# An antibody against a UPF0033 domain-containing protein

The starting design is an antibody Fv set against a helix and neighbouring loops of a UPF0033 domain-containing protein from unclassified Desulfobacteraceae. All structures and binding outcomes here are computed, and none is measured.

Target: MKRLEDAEKKSDRVLDLRGWSCPWCILKAKSLLLRMSKGQILEVLSTDPEAQINFPLILKKSKDRVIKVEQHKEYFHLFLLRG

Starting design: VH: EVQLVQSGAEVKKPGASVKVSCKASGYTFTLYAIYWVRQAPGQGLEWIGEIKTRRGKTNFNEKFKSRATLTVDTSTSTAYLELSSLRSEDTAVYYCARLGLTFYWGQGTLVTVSS VL: DIQMTQSPSSLSASVGDRVTITCKASQNINDDLAWFQQKPGKAPKGLIYSADILQSGVPSRFSGSGSGTDFTLTISSLQPEDFATYYCQQYESYPLTFGQGTKVEIK

HC and LC mark the binder's heavy and light chains, each numbered sequentially. Both chains close around target Trp24. The LC follows the helix through target Leu27, Lys28, Ser31 and Arg35, while the HC reaches target Asp48, Glu50 and Ile58. Each mutant is compared with the working design, the best so far.

## The helix and its flanks

HC Leu101 rests against target Lys30 and Ile58. After HC Leu101Phe, the binder is predicted to bind much as before. The ring also reaches target Ile26 and Leu27, but the extra contact brings no evident benefit, and leucine stays.

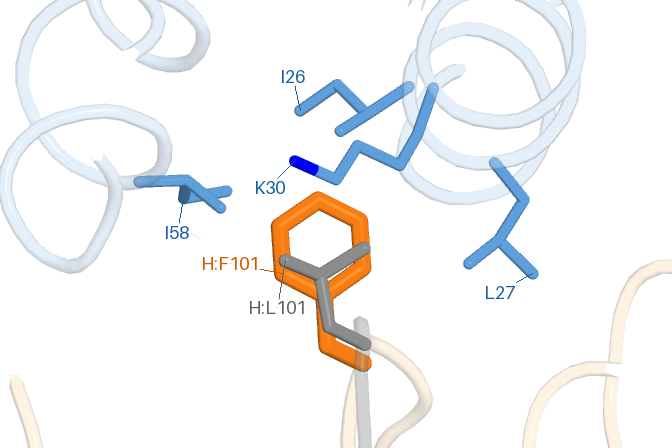
HC Leu101Phe near target Ile26, Leu27, Lys30 and Ile58, with the old side chain gray, the new one orange and target residues blue. The close-ups each come from a single predicted structure, whose polar contacts are dashed; the description keeps to bonds found in a majority of the models.

HC Tyr35 lies against target Pro23 and Trp24, hydrogen bonding to the latter, while LC Ile53 touches target Ser31 and Leu34. The binder is changed by HC Tyr35Arg and LC Ile53Phe, and predicted binding suffers. The complex cannot be placed reliably. Burying a charge beside the tryptophan may be costly, though either mutation could be responsible.

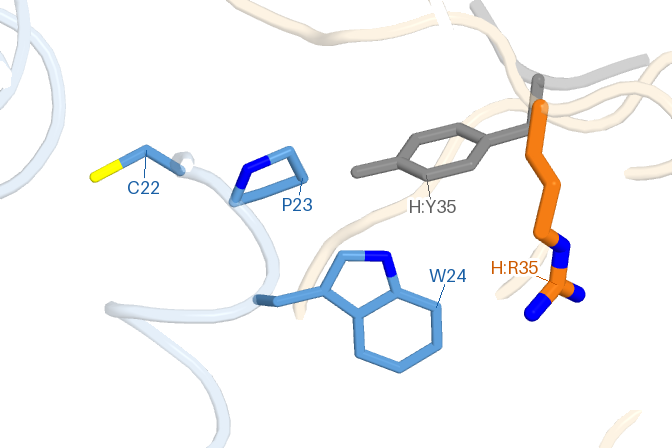
HC Tyr35Arg near target Cys22, Pro23 and Trp24.

HC Arg55 only grazes target Pro49 and Glu50. With HC Arg55Ser, modelled binding stays put. Serine hydrogen bonds to target Glu50, perhaps a fair exchange for a loosely held charge, and is not adopted.

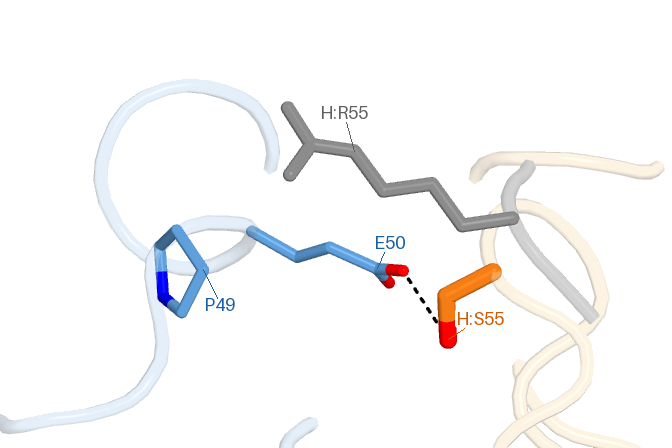
HC Arg55Ser near target Pro49 and Glu50.

HC Leu99 contacts target Trp24, and LC Asp32 forms a salt bridge with target Lys28. After HC Leu99Pro and LC Asp32Tyr, the binder is predicted to bind tighter, and this becomes the working design. Proline meets both target Pro23 and Trp24, tyrosine lies along target Lys28, and HC Phe103 joins the packing around the tryptophan. Better nonpolar fit may outweigh the lost salt bridge, but this mutant cannot divide the credit.

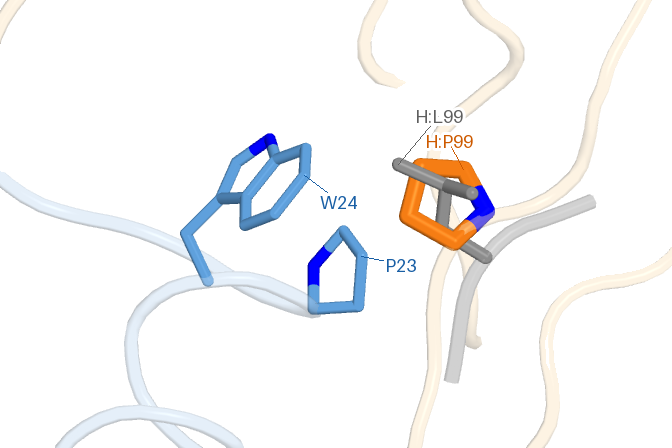
HC Leu99Pro near target Pro23 and Trp24.

## The heavy-chain loops

HC Arg54 now pairs with target Glu50 and hydrogen bonds to target Asn54. Making HC Arg54Lys has no net effect on predicted binding. Lysine still touches the glutamate but makes neither polar bond, suggesting that they contribute little. Arginine stays.

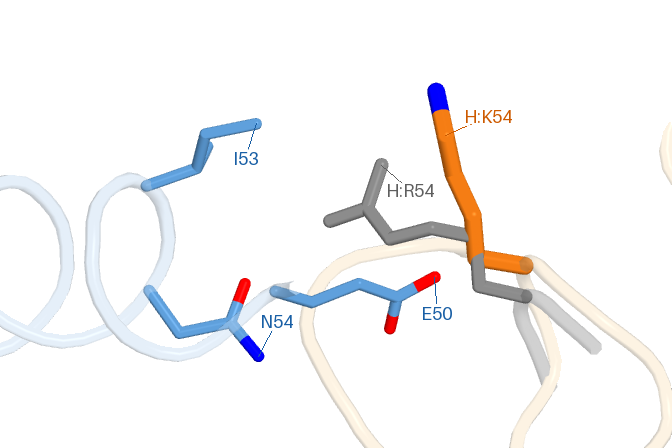
HC Arg54Lys near target Glu50, Ile53 and Asn54.

HC Gly100 sits at the edge of contact with target Pro23 and Leu27. With HC Gly100Glu, expected binding goes down. No dependable pose emerges, plausibly because this nonpolar spot has little room for a side chain, especially a charged one.

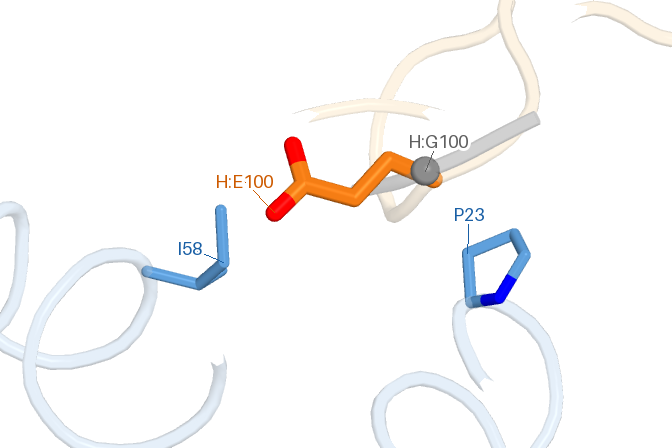
HC Gly100Glu near target Pro23 and Ile58.

In the working design, HC Arg55 touches target Pro49 and forms a salt bridge with target Glu50, while HC Lys57 has no stable partner. After HC Arg55Ser and HC Lys57Arg, the binder is expected to bind about as before. Serine makes a backbone hydrogen bond with target Glu50, and the new arginine finds no lasting contact. The salt bridge appears dispensable, but neither mutation is kept.

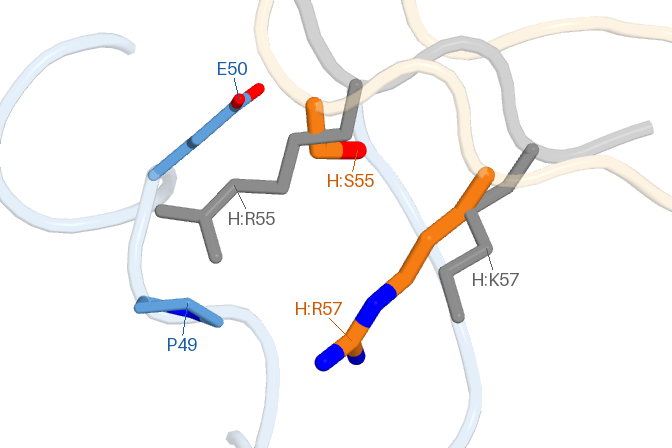
HC Arg55Ser and HC Lys57Arg near target Pro49 and Glu50.

HC Lys52, originally paired with target Asp48, now rests on target Ser21. The binder is changed by HC Lys52Asn, and the prediction is stronger binding. Asparagine only brushes the serine, while HC Tyr32 gains contact with target Pro23. These contacts hardly explain the gain, though shedding a long, unpaired charge may help. The mutation is carried forward.

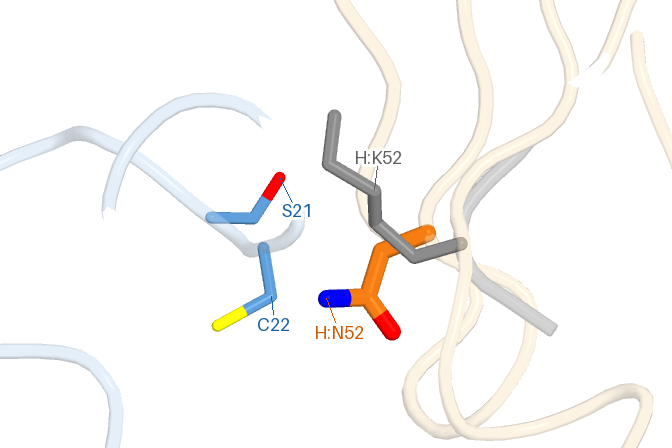
HC Lys52Asn near target Ser21 and Cys22.

## The light chain and the rim of the site

LC Tyr32 lies along target Lys28. With the reversion LC Tyr32Asp, computed binding goes down. Both the aspartate and LC Glu92 form salt bridges with the lysine, but LC Glu92 loses its backbone hydrogen bond to it. This isolates a benefit of tyrosine, which stays: a ring against the lysine's hydrocarbon stem seems worth more than exposed charge pairs.

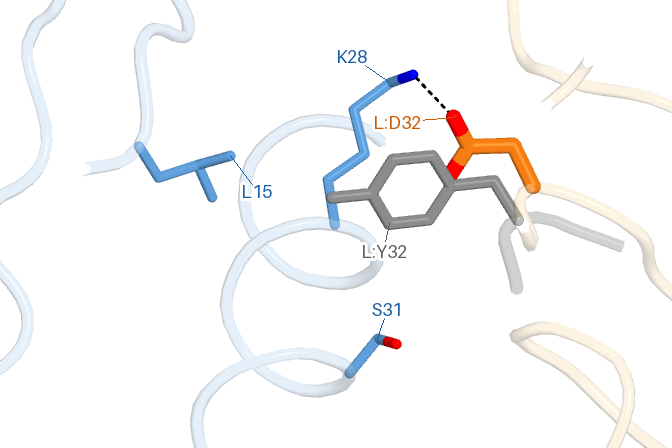
LC Tyr32Asp near target Leu15, Lys28 and Ser31.

HC Arg55 contacts target Pro49 and Glu50, and LC Ser50 skims target Leu27, Ser31 and Arg35. After HC Arg55Lys and LC Ser50Gln, the binder is predicted to bind more loosely. Lysine loses the salt bridge, while glutamine gains hydrogen bonds with target Ser31 and Arg35. Since HC 55 tolerates serine, glutamine is the likelier suspect, although it is not tested alone.

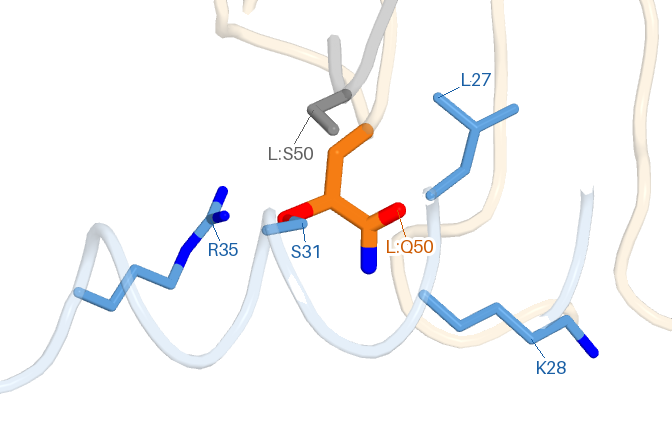
LC Ser50Gln near target Leu27, Lys28, Ser31 and Arg35.

LC Ile53 touches target Leu34. Introducing LC Ile53Thr leaves predicted binding about level. Threonine holds no steady contact, and elsewhere HC Ala33 gains a backbone bond to target Cys22 as HC Arg55 lets go of target Glu50. The leucine contact looks peripheral, and the working design is unchanged.

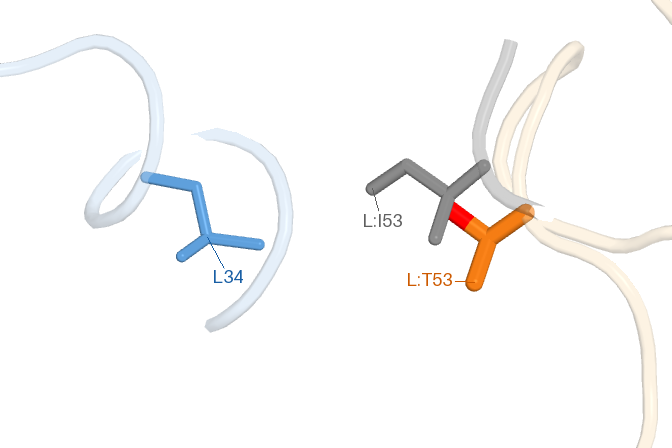
LC Ile53Thr near target Leu34.

HC Asn52 is in faint contact with target Ser21, as is HC Gly100 with target Pro23 and Leu27. With HC Asn52Gln and HC Gly100Val, modelled binding falls. Glutamine hydrogen bonds to target Asp48, and valine meets target Pro23 and Ile58, but HC Tyr32 loses its hold on that proline. Crowding at HC 100 would fit the glutamate result too, though either mutation may contribute.

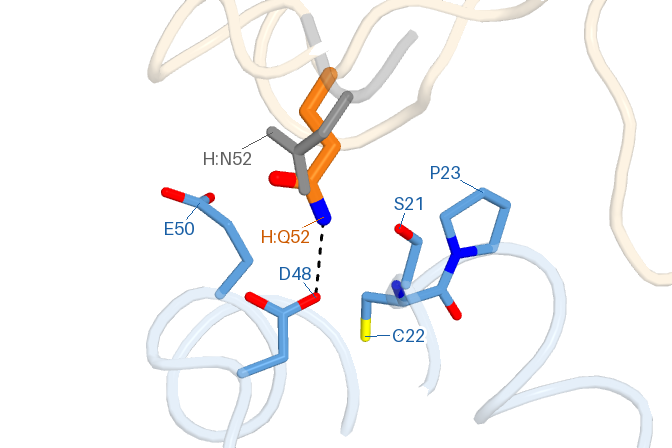
HC Asn52Gln near target Ser21, Cys22, Pro23, Asp48 and Glu50.

## Around target Cys22 and Trp24

HC Ala33 lightly touches target Cys22 and Pro23. After HC Ala33Val, the binder is expected to bind tighter, giving a new working design. Valine forms a backbone-to-backbone hydrogen bond with target Cys22, and HC Asn52 now hydrogen bonds to target Ser21. Branched valine favors an extended backbone and may steady the loop. The same backbone bond appears with LC Ile53Thr without a gain, so it is probably only part of the reason.

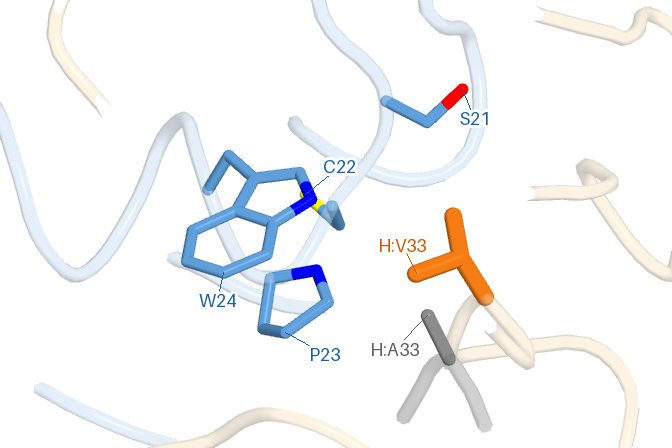
HC Ala33Val near target Ser21, Cys22, Pro23 and Trp24.

HC Leu101 spans target Leu27, Lys30 and Ile58. The binder is changed by HC Leu101Val, with no net effect expected. Valine keeps the first two contacts but falls short of the isoleucine. As with phenylalanine, size seems to matter little, and leucine remains.

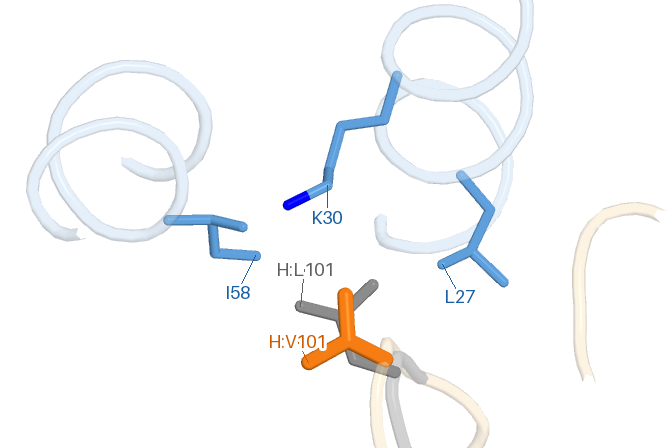
HC Leu101Val near target Leu27, Lys30 and Ile58.

LC Gln89 makes only glancing contact with target Trp24. With LC Gln89Ala, predicted binding goes down. Alanine has no lasting target contact, LC Leu96 loses target Trp20, and HC Asn52 loses packing against target Ser21. The glutamine may support the residues that line the pocket.

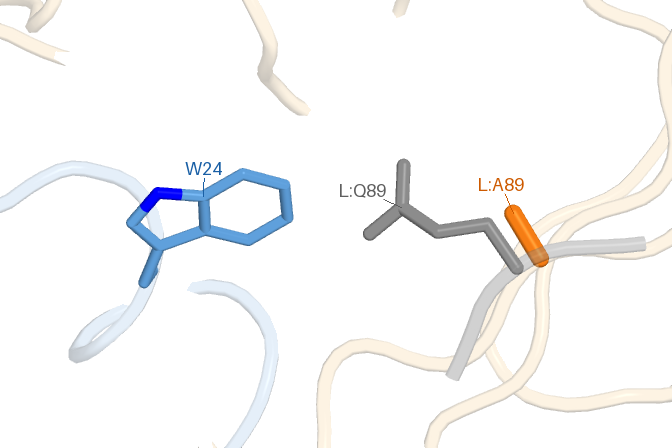
LC Gln89Ala near target Trp24.

HC Leu101 covers target Leu27, Lys30 and Ile58, while LC Tyr91 lies against target Trp24, Leu27 and Lys28. After HC Leu101Met and LC Tyr91Trp, the binder is expected to bind more loosely. Methionine scarcely reaches target Leu27. Tryptophan keeps the tyrosine's contacts, but LC Leu96 loses target Trp20. Either a poorly seated methionine or the bulkier ring could be the cause.

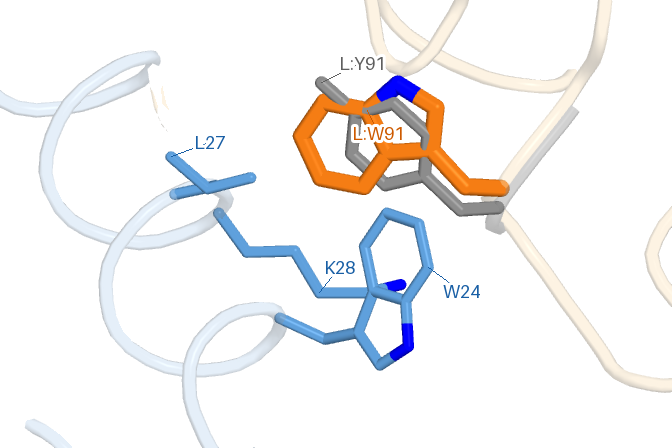
LC Tyr91Trp near target Trp24, Leu27 and Lys28.

HC Tyr32 leans on target Pro23. The binder is changed by HC Tyr32Val, and computed binding is enhanced. Valine touches both target Cys22 and Pro23, and HC Arg55 regains its salt bridge with target Glu50. A compact side chain probably nestles closer to this turn. The mutation joins the working design.

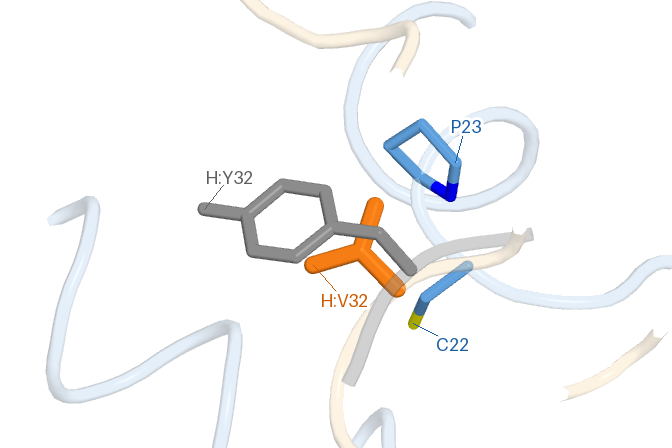
HC Tyr32Val near target Cys22 and Pro23.

HC Glu50 accepts a hydrogen bond from target Trp24. With HC Glu50Val, predicted binding drops sharply, and no reliable pose is found. Valine cannot satisfy the tryptophan's ring NH, which suggests that this polar bond anchors an otherwise largely nonpolar pocket.

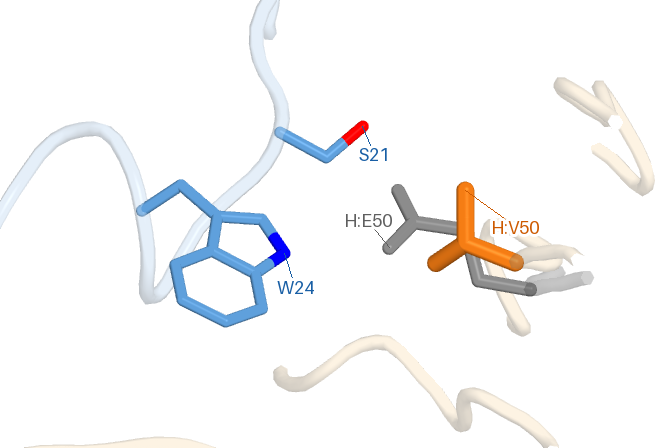
HC Glu50Val near target Ser21 and Trp24.

## What this target wants

The best design carries HC Tyr32Val, Ala33Val, Lys52Asn and Leu99Pro, together with LC Asp32Tyr. It is predicted to bind far better than the start, with a confidently modelled interface.

Final design: VH: EVQLVQSGAEVKKPGASVKVSCKASGYTFTLVVIYWVRQAPGQGLEWIGEINTRRGKTNFNEKFKSRATLTVDTSTSTAYLELSSLRSEDTAVYYCARPGLTFYWGQGTLVTVSS VL: DIQMTQSPSSLSASVGDRVTITCKASQNINDYLAWFQQKPGKAPKGLIYSADILQSGVPSRFSGSGSGTDFTLTISSLQPEDFATYYCQQYESYPLTFGQGTKVEIK

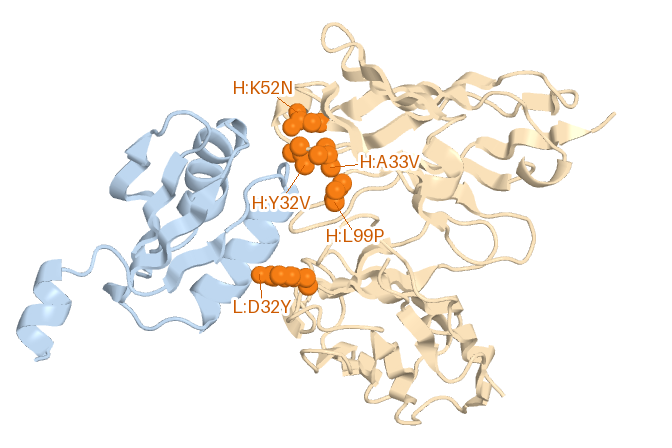
The whole final complex, with the target pale blue, the binder pale orange and side chains that differ from the start as orange spheres.

The predictions favor enclosing target Trp24 with rings and nonpolar side chains (HC Tyr35, Pro99 and Phe103, LC Tyr91 and Leu96), while HC Glu50 accepts its hydrogen bond and LC Gln89 stays nearby. Along target Ser21 to Pro23, they favor compact residues: valines at HC 32 and 33 and asparagine at HC 52. Target Lys28 is better served by tyrosine than aspartate at LC 32.

There is more freedom at the rim. HC 101 accepts leucine, valine or phenylalanine, and the contacts of HC 54, HC 55 and LC 53 can each be altered at little predicted cost. The predictions argue against replacing HC Gly100 with a larger residue, trimming LC Gln89 and, above all, removing the polar partner of target Trp24. Extra contacts or salt bridges alone are a poor guide to a better design.